A nanobody against ribosomal protein L23a

The starting design is a nanobody set against a helix and a neighbouring strand of ribosomal protein L23a.

Target: MKKIEDNNTLVFIVDVKANKHQIKQTVKKLYDIDVAKVNTLIRPDGEKKAYVQLAPDYDALDVANKIGII

Starting nanobody: DVQLVESGGGLVQAGGSLRVSCAASGRTSGLETMGWFRQAPGKEREFVAAINLIVITTYYADSVKGRFTISRDSAKNTVYLQMNSLKPEDTAVYYCAAIYDPTTLRRGSSEEYNYWGQGTQVTVSS

Numbering is sequential along each chain, with no antibody scheme. In the binder's CDR2, Ile54 and Val55 rest on the target's helix, while the backbones of Ile54 and Ile56 hydrogen-bond to target Asp15 and Ile13. Framework Arg72 forms a salt bridge with Asp15, and CDR3 meets the helix at target Lys29 and Leu30. All structures and outcomes here are model predictions, and experiments might show something different. Each variant is built on the current lead, initially this design.

1. Is I54Y a predicted gain, loss or neutral change? Ile54 packs against Gln22, Ile23 and Thr26 of the target helix. It is a large loss. No reliable pose emerges, perhaps because tyrosine's long, polar-tipped ring fits poorly where isoleucine sat.

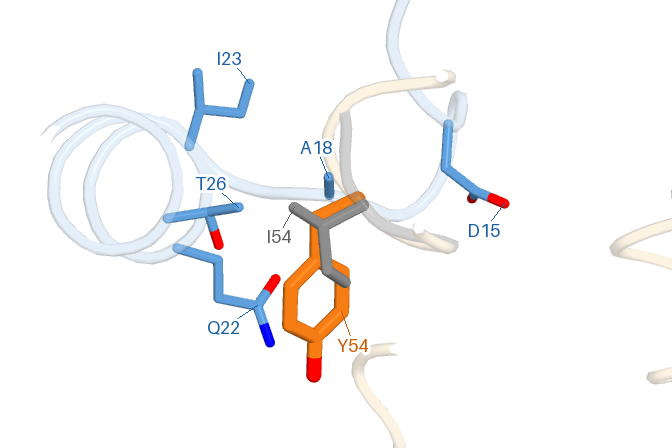
I54Y beside target Asp15, Gln22, Ile23 and Thr26, with the old side chain gray, the new one orange and the target's residues blue. Only one of the repeated predictions is pictured each time, with dashes for its possible hydrogen bonds; the text follows the consensus of the predictions, so the two can differ.

2. Imagine changing only N52Q and V55A in CDR2, where Asn52 grazes target Thr26 and Leu30, and Val55 packs against both and Phe12. How would predicted affinity compare? It is far lower, and the binder cannot be placed with confidence. Alanine may leave a hydrophobic patch underfilled, though the glutamine could also be responsible.

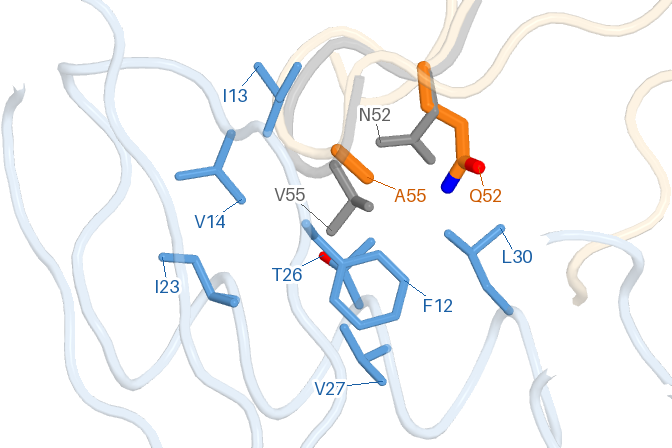
V55A and N52Q, overlaid on the earlier pose, near target Phe12, Thr26 and Leu30.

3. Ile56 lies along target Ile13, Val14 and Asp15, and Tyr59 brushes Leu30. Would skipping I56L with Y59V mean missing a better binder? No, predicted binding is about the same, and the lead stands. Leu56 loses the backbone bond to Ile13 and Val59 makes no lasting contact, but new packing by binder Asn52, Val55 and Thr57 may compensate.

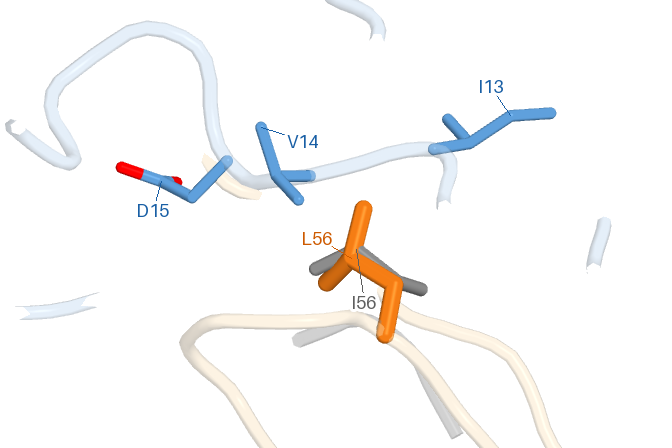
I56L beside target Ile13, Val14 and Asp15.

4. Would you keep or drop T103K, at a CDR3 threonine that only skims target Lys29? Keep it: predicted binding improves, making this the current lead. Lys103 also only skims Lys29, while Glu32 in the binder's CDR1 gains a salt bridge to that residue. Any benefit may therefore be indirect.

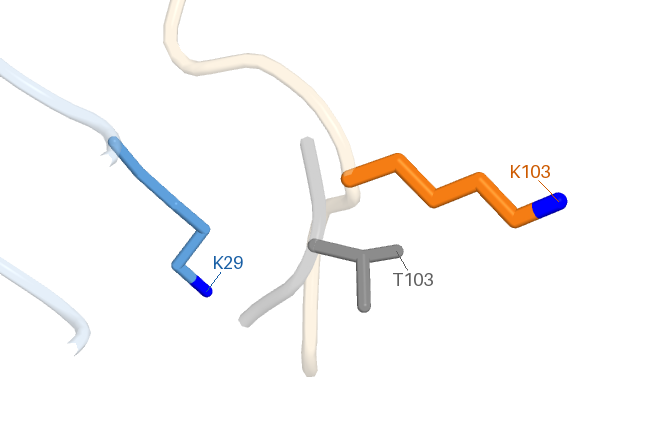
T103K near target Lys29.

5. In CDR3, Ile99 has no regular target contact, while Leu105 packs on target Lys29 and Leu30. Is I99S with L105P predicted to be stronger or weaker? Stronger, and both are carried forward. Neither new residue holds a contact. Binder Glu32 trades its salt bridge for a hydrogen bond to Thr26, Pro102 packs on Lys29, and Val55 leaves Leu30. Proline restricts the backbone and may reshape the loop, but its effect cannot be separated from the serine's.

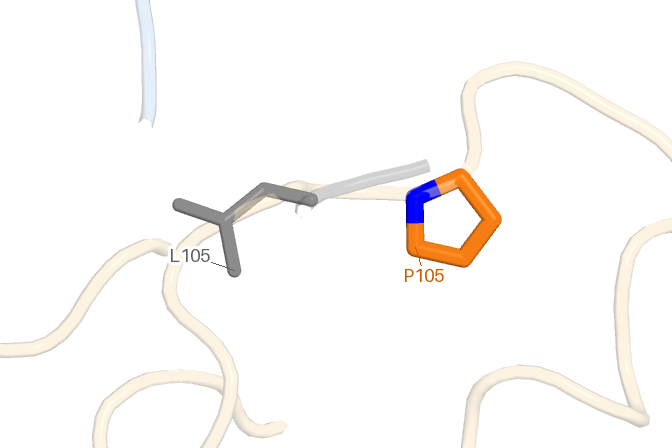
L105P, with the old binder overlaid on the new pose and no target residue near enough to draw.

6. How would you label I54F, replacing the isoleucine on target Gln22, Ile23 and Thr26: gain, loss or neutral? A predicted loss. Phe54 keeps the backbone bond to Asp15 but packs on Ala18 and Gln22, leaving Ile23 and Thr26, and nearby contacts rearrange. Hydrophobicity alone seems insufficient, since even without tyrosine's hydroxyl a ring fits poorly.

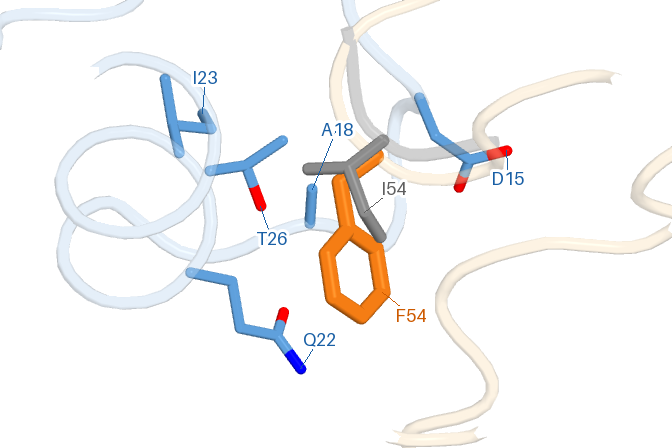
I54F among target Ala18, Gln22, Ile23 and Thr26.

7. Suppose the lead differs only by T33A and T57Q. Thr33 in CDR1 has no steady contact, and Thr57 in CDR2 lightly touches target Leu30 and Tyr31. Where does predicted affinity go? Higher, and this becomes the current lead. Ala33 stays clear of the target and Gln57 just brushes Tyr31, but Val55 regains Leu30. That packing may help, though neither substitution can be credited alone.

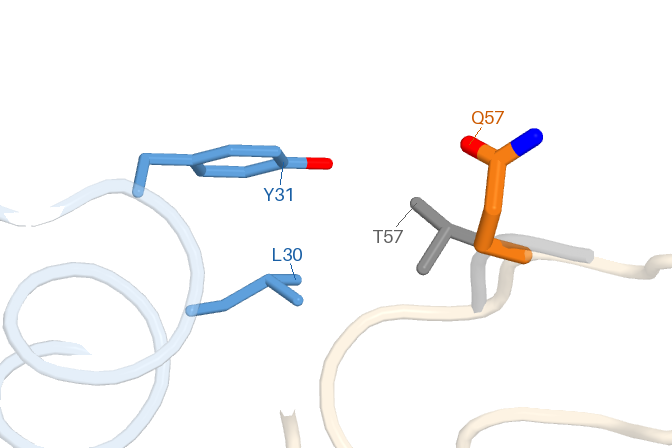
T57Q near target Leu30 and Tyr31.

8. Pro102 now packs on target Lys29 and Leu30, and Arg106 hydrogen-bonds to Leu30's backbone. Would leaving out P102Q with R106K cost us a better binder? No, predicted binding declines. Gln102 only grazes those residues, Lys106 loses the bond, and Val55 slips off Leu30. Either substitution could loosen the hold on this end of the helix.

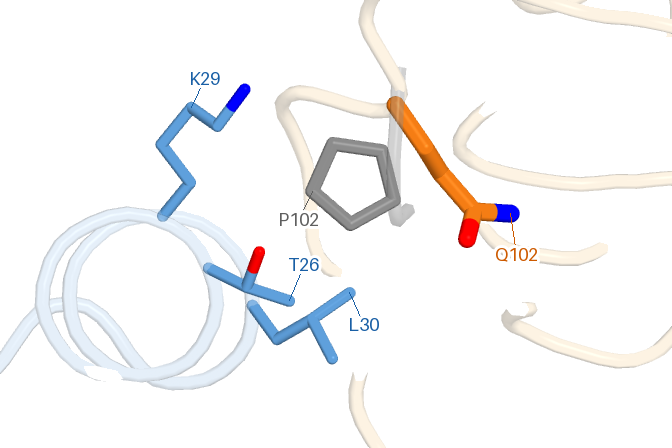
P102Q near target Thr26, Lys29 and Leu30.

9. Gly108 in CDR3 makes no lasting target contact, so is G108E one to keep or drop? Drop it, as predicted binding suffers. Glu108 makes none either, and binder Arg72 gains packing on Asp15. The contacts do not explain the loss; the loop may need glycine's backbone freedom.

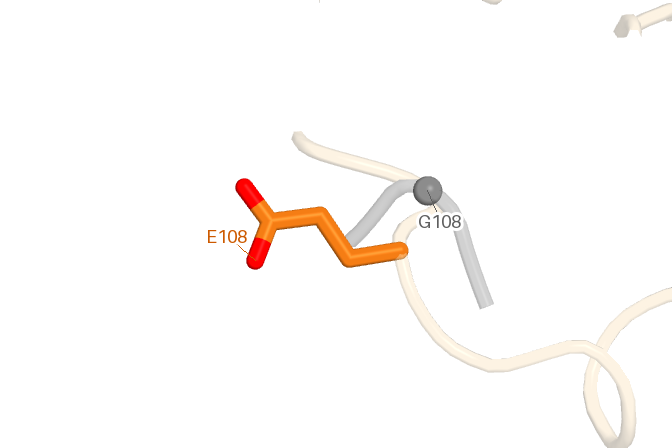
G108E, with no target residue near enough to draw.

10. Does P102T alone, replacing the proline against target Lys29 and Leu30, give a stronger or weaker predicted binder? Weaker. Thr102 leaves Leu30 and scarcely reaches Lys29, suggesting that proline's ring supplies packing, loop shape or both.

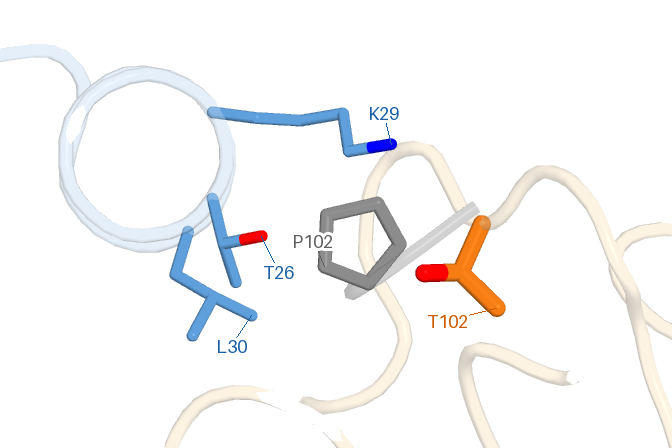
P102T near target Thr26, Lys29 and Leu30.

11. Gain, loss or neutral for I54Q, at the isoleucine lying on target Gln22, Ile23 and Thr26? A large predicted loss. The pose shifts, and Gln54 retains the Asp15 backbone bond but packs only on Thr26. Together with the aromatic variants, this suggests a site suited to a compact, nonpolar side chain.

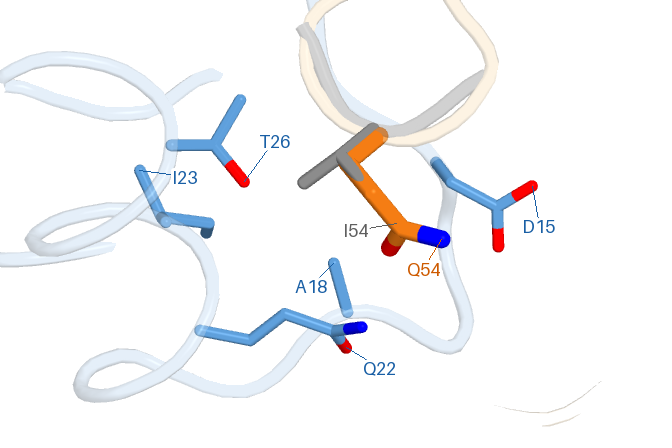
I54Q among target Asp15, Gln22, Ile23 and Thr26.

12. Picture the lead with only P102V, putting another small hydrophobic residue where proline meets target Lys29 and Leu30. How does predicted affinity compare? It is lower. Like threonine, valine merely grazes Lys29, and extra packing of binder Arg72 on Asp15 does not make up the difference. Proline's geometry probably matters more than its hydrophobicity.

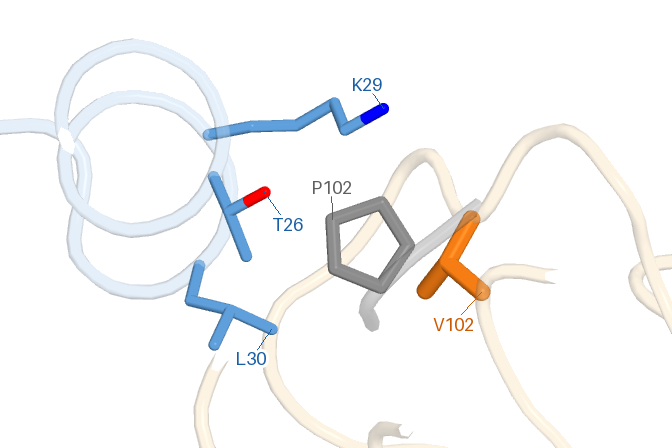
P102V near target Thr26, Lys29 and Leu30.

13. Val55 sits between target Phe12, Thr26 and Leu30. Would passing over V55L mean missing an improvement? No, binding is predicted to fall. Leu55 keeps Phe12 and Thr26 but exchanges Leu30 for Val27, so the longer side chain seems to fit this hollow less well.

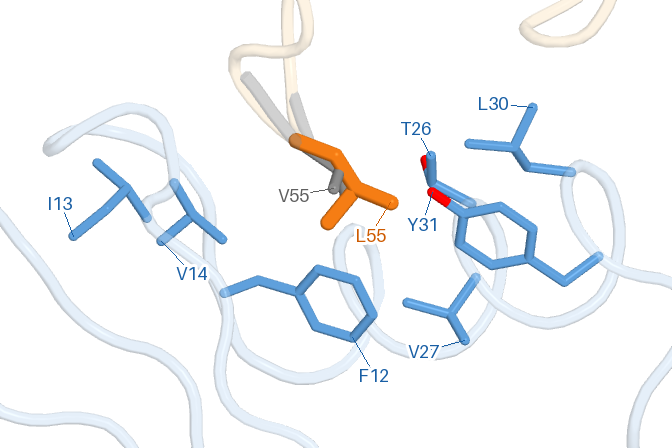
V55L among target Phe12, Thr26, Val27 and Leu30.

14. Lys103 now packs on target Leu30 and forms a salt bridge with target Asp32. Would you keep or drop the reversion K103T? Either way, predicted binding hardly shifts, and the lead retains lysine. Thr103 gives up the salt bridge but packs on Lys29 and Leu30. Lysine's earlier advantage apparently depended on its surroundings, which have since changed.

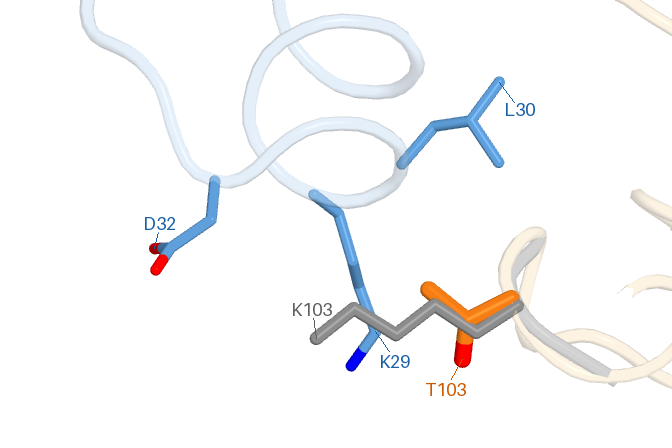
K103T beside target Lys29, Leu30 and Asp32.

15. Val55 contacts target Phe12, Thr26 and Leu30, while Arg106 bonds to Leu30's backbone. Is V55I with R106F predicted to be stronger or weaker? Much weaker. Ile55 adds Val14 and Tyr31, and binder Gln57 reaches Phe12, but Phe106 loses contact and Ile56 loses its backbone bond to Ile13. Extra bulk may displace CDR2, and phenylalanine's side chain cannot donate arginine's hydrogen bond; their shares of the loss are unknown.

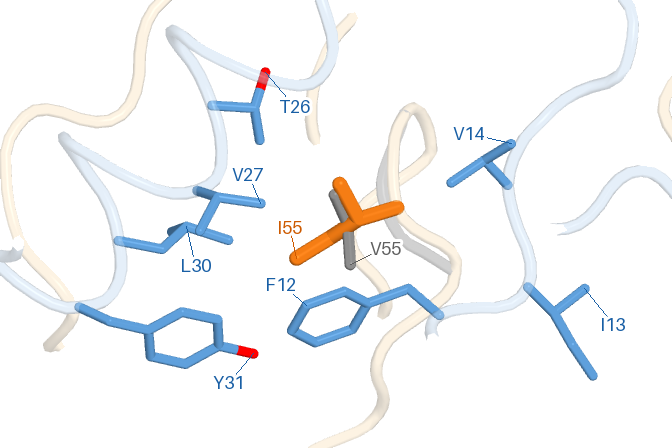
V55I among target Phe12, Val14, Thr26, Leu30 and Tyr31.

16. Lys103 engages target Leu30 and Asp32, whereas Thr104 has no stable contact. Is K103S with T104I a gain, a loss or neutral? A predicted loss. Ser103 only brushes Lys29 and Leu30, Ile104 finds no partner, and Val55 loses Leu30. Since threonine managed without the salt bridge, reduced packing or the change at 104 is the likelier cause.

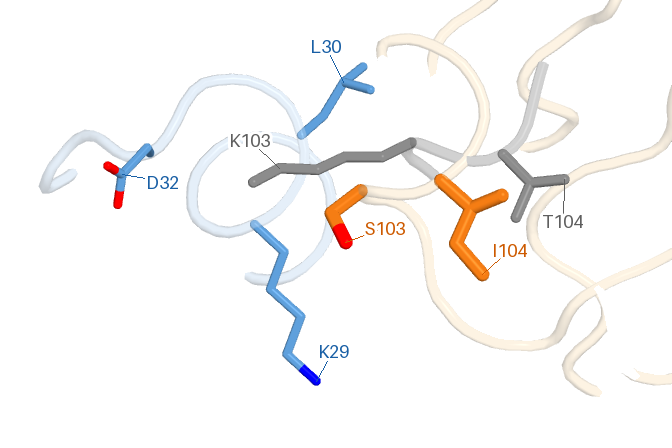
K103S and T104I near target Lys29, Leu30 and Asp32.

17. Imagine the lead with I56V and K103R, where Ile56 lies along target Ile13 and Val14, and Lys103 meets Leu30 and Asp32. What happens to predicted affinity? It is roughly unchanged, so the lead stays. Val56 preserves the packing and the backbone bond. Arg103 loses the salt bridge and approaches the like-charged Lys29, though packing on Lys29 and Leu30 may offset that.

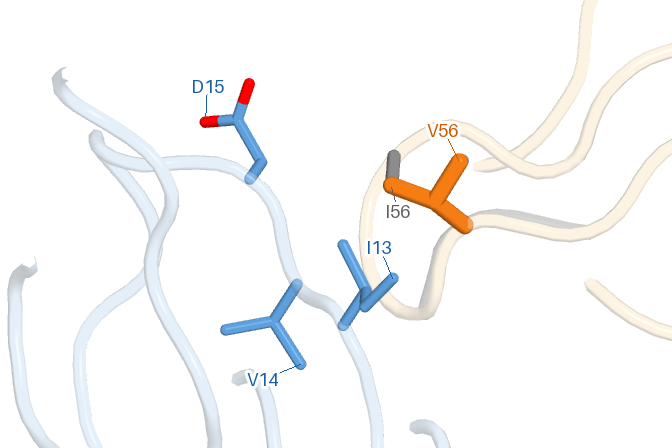
I56V beside target Ile13, Val14 and Asp15.

The best design is variant 7, carrying T33A, T57Q, I99S, T103K and L105P. It is predicted to bind far better than the start, with a confidently modelled interface.

Final nanobody: DVQLVESGGGLVQAGGSLRVSCAASGRTSGLEAMGWFRQAPGKEREFVAAINLIVIQTYYADSVKGRFTISRDSAKNTVYLQMNSLKPEDTAVYYCAASYDPKTPRRGSSEEYNYWGQGTQVTVSS

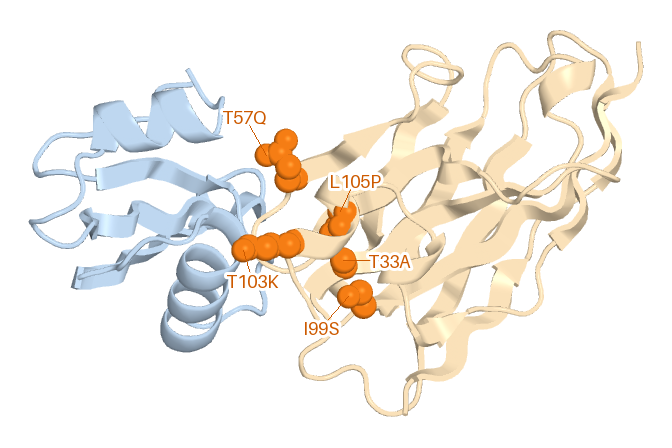
The final complex, with the target pale blue, the binder pale orange and side chains that differ from the start as orange spheres.

What, then, does this target want? The predictions favor a closely fitted, aliphatic CDR2: Ile54 against target Gln22, Ile23 and Thr26, and Val55 between Phe12, Thr26 and Leu30. Position 56 appears more forgiving, with leucine and valine each tolerated in a paired substitution. Backbone bonds to target Ile13 and Asp15 accompany this packing. Around it, binder Glu32 hydrogen-bonds to Thr26, Arg72 pairs with Asp15, and Ser74 bonds to Asp15 and the backbone of Lys17, though these binder positions were never varied.

In CDR3, the predictions favor Pro102 against target Lys29 and Leu30, and a residue at 103 that packs on Leu30, with or without a positive charge. Arg106 seems worth retaining for its bond to Leu30's backbone, although it was only changed in pairs. They weigh against aromatic or polar residues at 54, resizing Val55, replacing Pro102, and glutamate in place of Gly108.